User: A leucine in one of the target's loops lies against several of the binder's hydrophobic side chains. The target is a DUF1488 family protein from Burkholderiaceae, possibly just one domain of it, and the binder is a 94-residue minibinder.

Target sequence: MSYEQTPGTLPIEISHDVRFTLTIDGVEQRFVISREALEDHFGYEVGRIGAAVEAFGRGKVRIFEVAVRKPNIGETDSIVITTFDF

Starting binder: MKREARLGNLRLIAYPDENTATLYDEITGDEEEFEPGDDVVVLFEDDLIVYIEIDEDFNIYMTVKRPEEKDRYEEIIVKDAEGFKAAIKEYVLQ

The predicted pose of the binder on its target:
């Protein structure tokens, strides 16, 4: 299985969640990782703008590994990653 | 007159004469209203955290910091798409 952050896209914090896009075996798939998952596993500092993106950066490798194992890749517009996926 | 900034798949377009701004995702086609006080925060190339904002006059500006630093240390005021591209290239891609 081959995956990478989709070229031309960037991880984006909007409303405290982080949106990102991976290309997985040639299929583009959007993801959202919840604030709670970032707080529980990657040191999200509540109340500071940008803290979610910082936590995402700390956990990026692990987050991508979890993301590519989610069911229904290629079948939905966006897949949510929660604290329970770790 | 419109003002515009782009970063990755995002395009922020402000219309000061109408007191409106719209955030576009050029990959999905999604769009959202954007107003002073809102933030777009981006992890740029694993090196920089970029904050894109608008002020009450709908000028587009950005601030940047490196990961693990507590304070933002650069502010780049961008009036149009060319100013934004120049600022990003000079500051971020040195």
């Amino acid at each position: 299985m081959s995956y990478e952050q989709t070229p031309g896209t960037l991880p984006i914090e909007i409303s405290h969640d982080v949106r990102f896009t991976l290309t997985i075996d040639g299929v583009e798939q959007r993801f959202v990782i919840s604030r709670e998952a970032l707080e529980d596993h990657f040191g999200y500092e509540v109340g500071r703008i940008g803290a979610a993106v910082e936590a995402f950066g700390r956990g990026k490798v692990r987050i991508f590994e979890v993301a590519v194992r989610k069911p229904n890749i290629g079948e939905t517009d966006s897949i949510v990653i929660t604290t329970f996926d770790f | 007159m419109k003002r515009e900034a782009r970063l990755g798949n995002l395009r922020l377009i402000a219309y000061p004469d109408e007191n409106t701004a719209t955030l576009y995702d050029e990959i999905t086609g999604d769009e959202e209203e954007f107003e002073p006080g809102d933030d777009v925060v981006v992890l740029f190339e694993d090196d920089l955290i970029v904050y894109i904002e608008i002020d009450e006059d709908f000028n587009i500006y950005m601030t940047v910091k490196r990961p693990e630093e507590k304070d933002r240390y650069e502010e780049i005021i961008v009036k149009d798409a060319e100013g934004f591209k120049a600022a990003i290239k000079e500051y971020v891609l040195q």

How do they fit together?

Advisor: That leucine is target L10. Just beyond it, target P11 and E13 form backbone hydrogen bonds with the binder strand carrying positions 41 and 43. Other binder residues meet the target loop and helix from R48 to K60. All structures and outcomes here are computed predictions of the interface, not measurements.

User: The first variant has L to Y at position 10, V to S at position 41 and K to R at position 65. What happens?

Advisor: Binder L10 touches target I12, V41 lies against target E13, G50 and V53, and K65 forms a salt bridge with target E54. The variant is predicted to bind better and becomes the parent sequence. Y10 still touches I12, and S41 gives up the packing but keeps the backbone bond to E13. R65 retains the bridge and adds a hydrogen bond to the target I49 backbone. That may help, though no mutation can be credited alone.

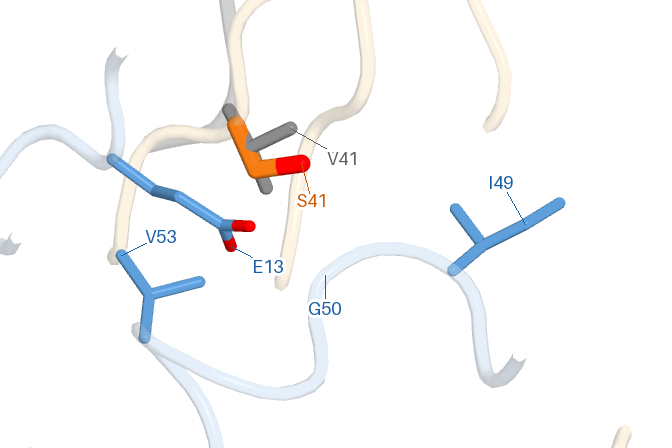
V to S at position 41 near target E13, I49, G50 and V53, with the old side chain gray, the new one orange and the target blue. Throughout, dashed lines are the polar contacts of just the one model drawn; only those that persist from model to model count as bonds in the text.

User: What about L to E at position 23, T to I at position 28 and D to V at position 30?

Advisor: L23 touches target I14, while T28 rests on target R30 and D30 pairs with its charge. This variant is a poorer predicted binder. E23 and I28 find no lasting partner, and V30 touches target I12 instead. Losing both the salt bridge and the I14 contact probably contributes.

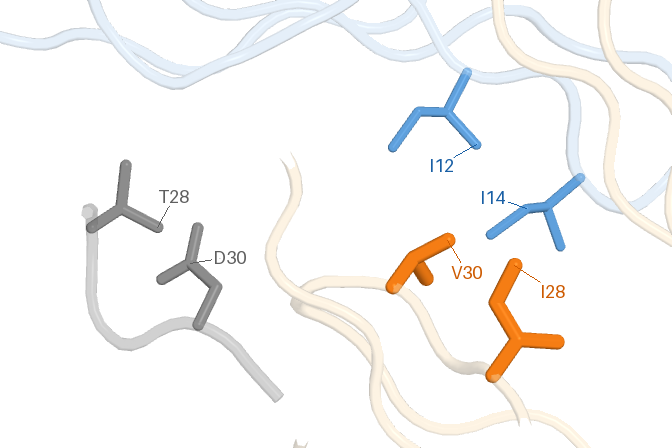
D to V at position 30 and T to I at position 28 with target I12 and I14, the old binder overlaid on the new pose.

User: And P to M at position 67?

Advisor: P67 sits in a loop against target E54. The mutation is expected to help, and it is kept. M67 reaches target G57, and binder D46 regains a salt bridge to target K60. Glycine leaves room on the helix surface, which a flexible, nonpolar methionine plausibly fills.

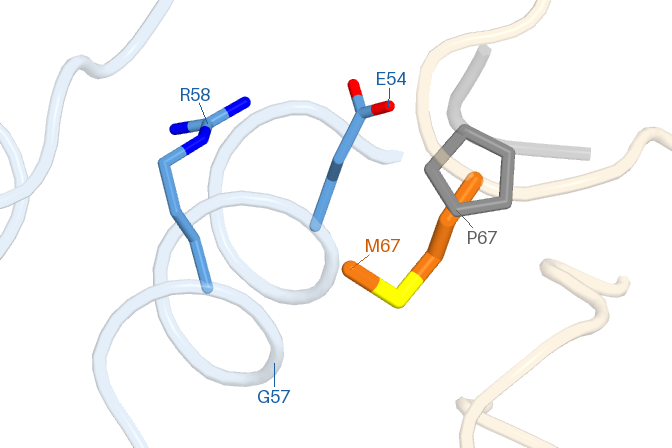
P to M at position 67 beside target E54, G57 and R58.

User: How does Y to I at position 73 do?

Advisor: Y73 only grazes target R48 and I49. Predicted binding is about unchanged, so the parent sequence stays. I73 has no consistent contact, suggesting that the ring contributes little.

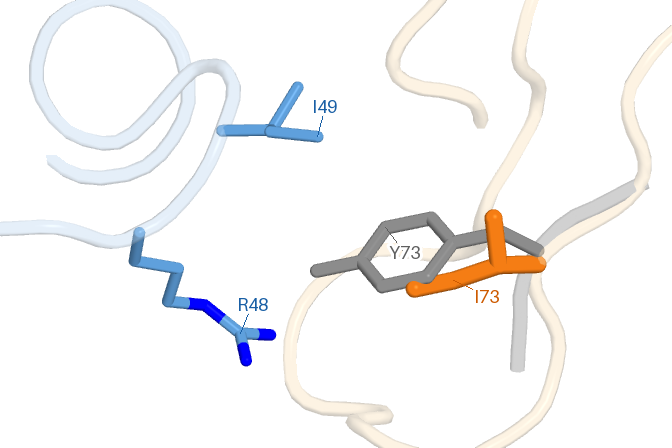
Y to I at position 73 near target R48 and I49.

User: What does G to L at position 8 do?

Advisor: Binder G8 is in a loop that brushes target G8 and L10. The mutation is predicted to destabilize the complex. L8 packs against target L10, but neighbouring binder N9 loses its hydrogen bonds to the target backbone. The loop may need a shape that glycine adopts more easily.

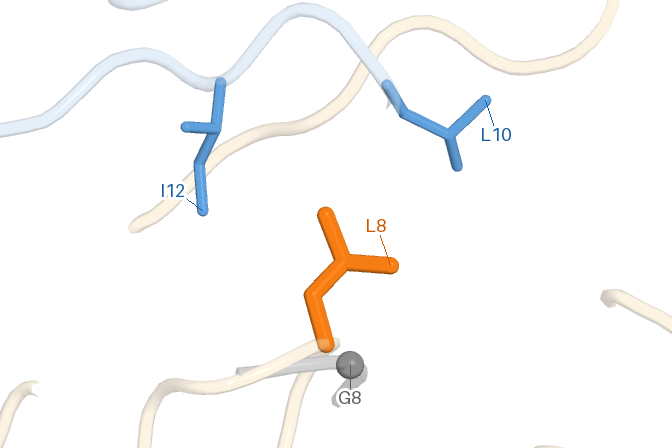
G to L at position 8 with target L10 and I12, the old binder overlaid on the new pose.

User: Suppose we combine E to G at position 32 with Y to K at position 73?

Advisor: E32 forms a salt bridge with target R19, and Y73 again skims R48 and I49. The variant is level with the parent sequence by the score and is not kept. Neither new residue holds a target contact, so the R19 bridge seems dispensable.

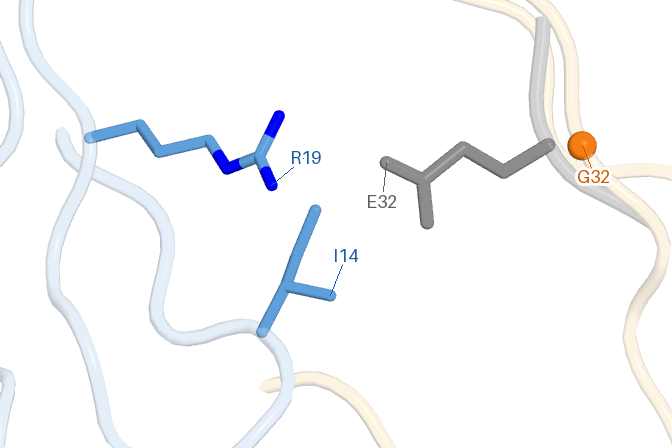
E to G at position 32 near target I14 and R19.

User: What of D to E at position 30 with V to I at position 42?

Advisor: D30 pairs with target R30, and V42 lies against target L10 and I12. The combination is predicted to stabilize the complex and is carried forward. E30 keeps the bridge and also packs against R30, while I42 keeps both hydrophobic partners. Each side chain gains a carbon without changing character, possibly improving the fit, but their effects cannot be separated.

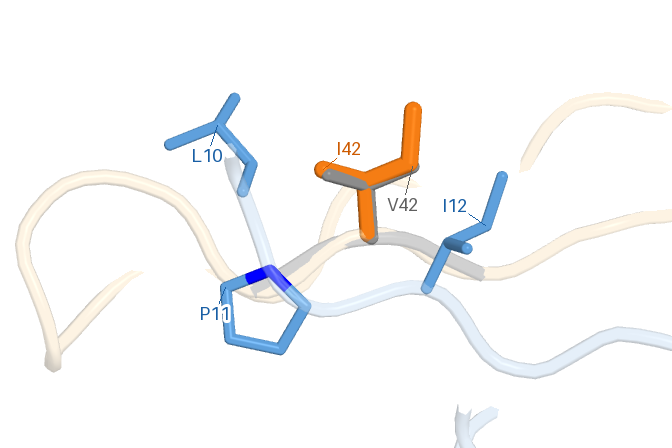
V to I at position 42 beside target L10, P11 and I12.

User: And M to D at position 67?

Advisor: M67 covers target E54 and G57. The variant is predicted to bind far worse. D67 no longer reaches G57 and places a negative charge beside E54, so repulsion likely compounds the lost packing.

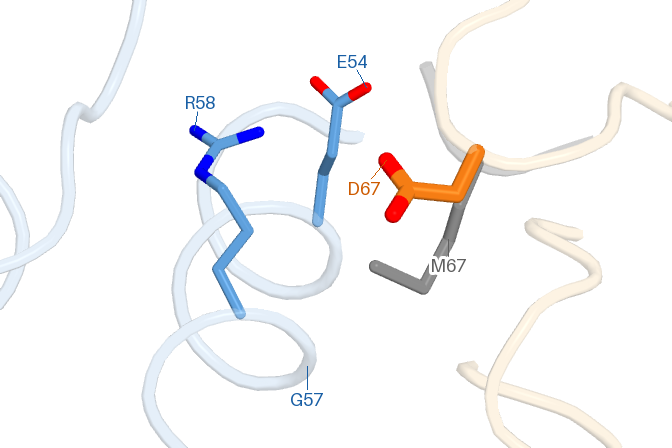
M to D at position 67 beside target E54, G57 and R58.

User: How about L to K at position 7 and I to P at position 42?

Advisor: L7 and I42 both touch target L10, and I42 also meets I12. This is a much poorer predicted binder, with no reliable placement on the target, so new contacts cannot be read. Proline lacks a backbone NH and may distort the pairing strand, while lysine brings charge to a hydrophobic patch. Either could be responsible.

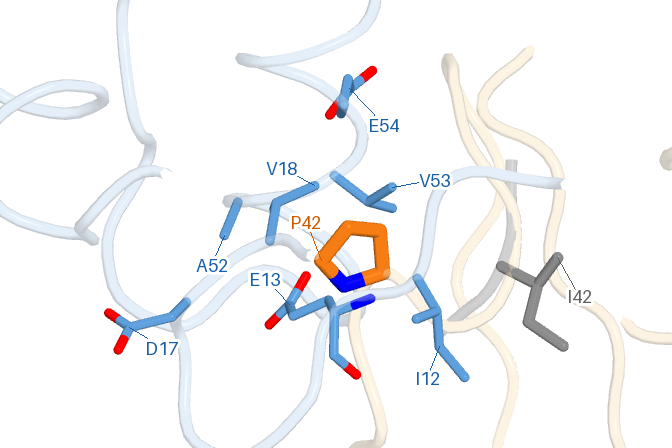
I to P at position 42, overlaid on the earlier design's pose, with target I12, E13, D17, V18, A52, V53 and E54.

User: What follows from I to L at position 27 and S to Y at position 41?

Advisor: I27 touches target G8 and T9, and S41 lies against target E13, bonded through the backbone. The variant is inferior by the score. L27 shifts to target T21. Y41 keeps the backbone bond and adds packing on target I49 and G50, but binder Y10 loses hold of target L10. The ring may crowd the interface, or the shift at position 27 may be the cost.

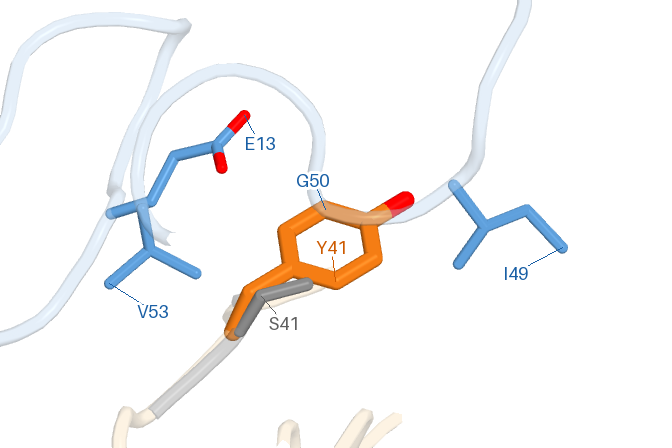
S to Y at position 41 among target E13, I49, G50 and V53.

User: And I to F at position 42?

Advisor: I42 rests on target L10 and I12. The mutation is expected to make little difference, and isoleucine stays. F42 touches the same residues, so this patch apparently accepts a larger hydrophobic group without rewarding it.

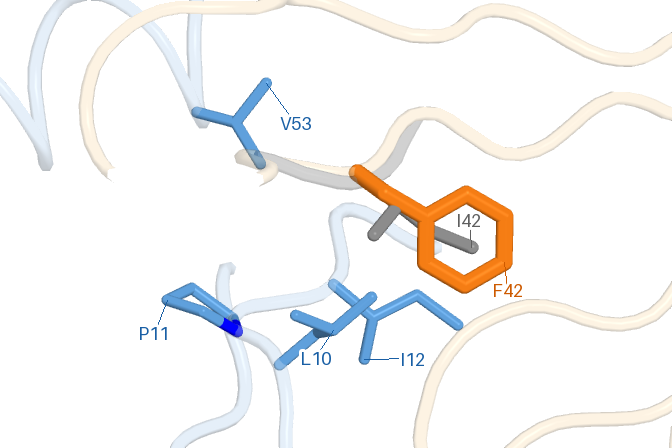
I to F at position 42 with target L10, P11, I12 and V53.

User: What about L to I at position 43?

Advisor: L43 packs against target P11 and bonds to its backbone. The mutation is expected to hurt. I43 touches P11 and V53, but the hydrogen bond disappears. Branching closer to the backbone may push the chains out of alignment.

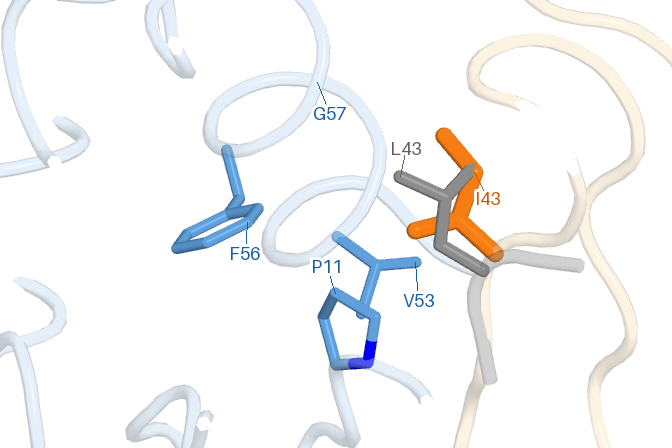
L to I at position 43 with target P11, V53, F56 and G57.

User: Now take R to M at position 65, M to F at position 67 and E to V at position 68.

Advisor: R65 bonds to the target I49 backbone and pairs with E54, and M67 covers E54 and G57. E68 bridges to target R58 and bonds through its backbone to E54. The variant is predicted to bind worse. M65 merely touches target I49, F67 grazes E54, and V68 loses contact. The missing polar network is a likely cause, though the blame cannot be divided.

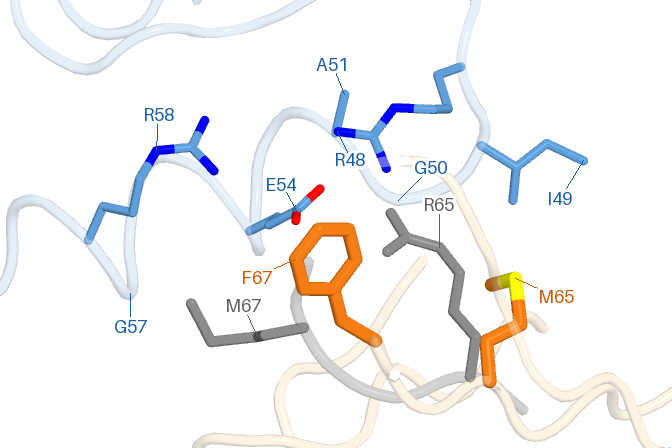
R to M at position 65 and M to F at position 67 with target R48, I49, G50, A51, E54, G57 and R58.

User: What about Y to I at position 10, V to F at position 40 and R to I at position 65?

Advisor: Y10 touches target L10 and I12 and bonds to the L10 backbone. V40 spans target I12 and I14, and R65 links target I49 and E54. The variant is far inferior by the score. I10 and F40 retain only I12, and I65 simply touches target I49. A nonpolar residue at 65 again forfeits the salt bridge, but the other losses may matter too.

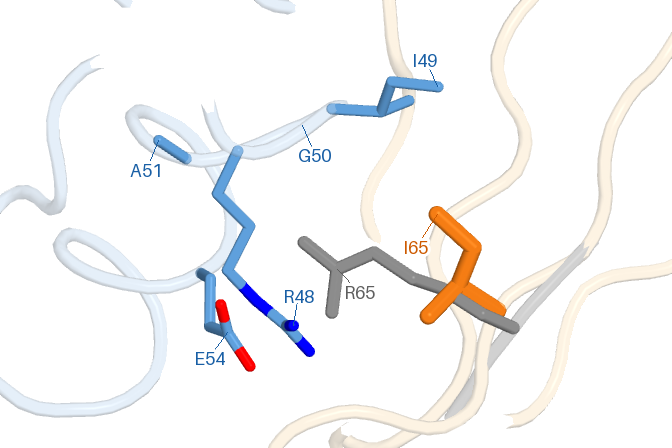
R to I at position 65 with target R48, I49, G50, A51 and E54.

User: And L to R at position 7 with E to Y at position 68?

Advisor: L7 packs against target L10, while E68 pairs with target R58 and bonds to E54. These mutations are predicted to destabilize the complex greatly. R7 hardly reaches L10. Y68 keeps the backbone bond and leans on R58, without a salt bridge. Both positions also change in earlier losing variants, hinting that their original chemistry matters, though neither is tested alone.

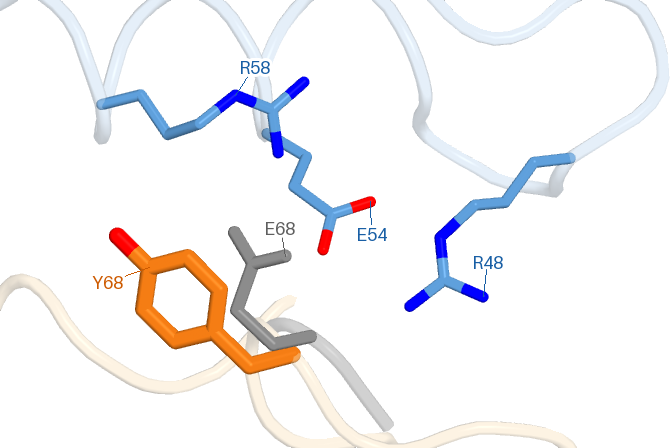
E to Y at position 68 with target R48, E54 and R58.

User: How does V to L at position 40 fare?

Advisor: V40 touches target I12 and I14. The variant is a poorer predicted binder. L40, like F40, keeps I12 but loses I14, and binder N9 and Y10 lose their bonds to the target L10 backbone. Compact valine probably fits this strand position better.

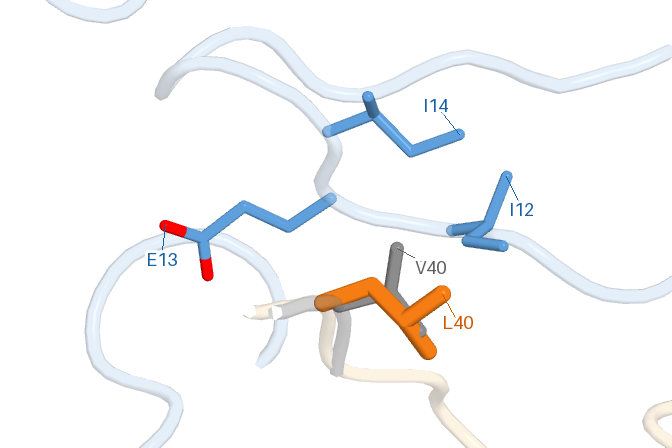
V to L at position 40 beside target I12, E13 and I14.

User: And D to M at position 46?

Advisor: D46 forms a salt bridge from its loop to target K60. The mutation is expected to hurt. M46 finds no stable partner, so losing the charge pair is the likely reason.

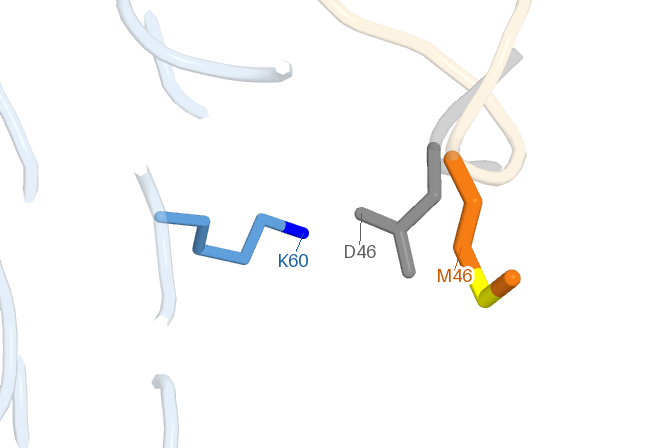
D to M at position 46 near target K60.

User: What does N to E at position 59 do?

Advisor: N59 is on a strand and has no persistent target contact. The variant is superior by the score and becomes the parent sequence. E59 has none either, so the contacts do not explain the gain.

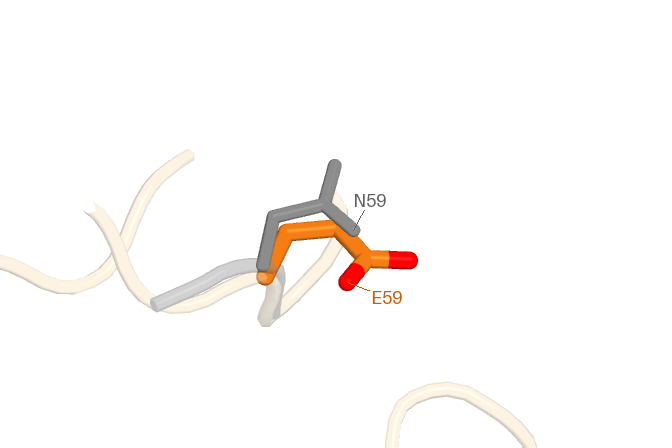
N to E at position 59, with no target residue close enough to draw.

User: Which design is best overall?

Advisor: That last variant, which has a confidently modelled interface and is predicted to bind far better than the start. It carries Y10, E30, S41, I42, E59, R65 and M67.

Final binder: MKREARLGNYRLIAYPDENTATLYDEITGEEEEFEPGDDVSILFEDDLIVYIEIDEDFEIYMTVRRMEEKDRYEEIIVKDAEGFKAAIKEYVLQ

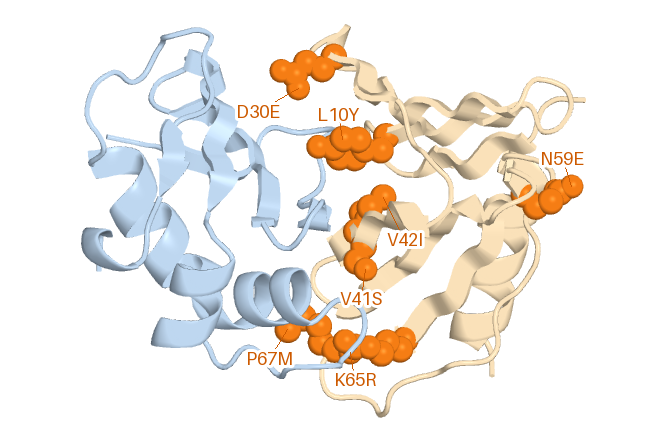
The final complex, with the target pale blue, the binder pale orange and the side chains that differ from the start as orange spheres.

User: So what does this target want from a binder?

Advisor: The predictions favor a strand bonded to the backbone of target P11 and E13, with valine at binder position 40, leucine at 43 and perhaps a small residue at 41. Around target L10 and I12 they favor hydrophobic side chains such as binder L7, Y10, I42 and F44, with G8 supporting the loop bonds of N9.

Along the helix they favor methionine at 67 over target G57, and complementary charges: binder R65 with target E54, D46 with K60 and E68 with R58, plus E30 with target R30 elsewhere. Positions 32 and 73 seem tolerant.

They disfavor an acid at 67, larger residues at 8 or 40, and isoleucine at 43. On the evidence of combined mutations only, they also disfavor proline at 42, positive charge at 7 and nonpolar replacements at 30, 65 or 68.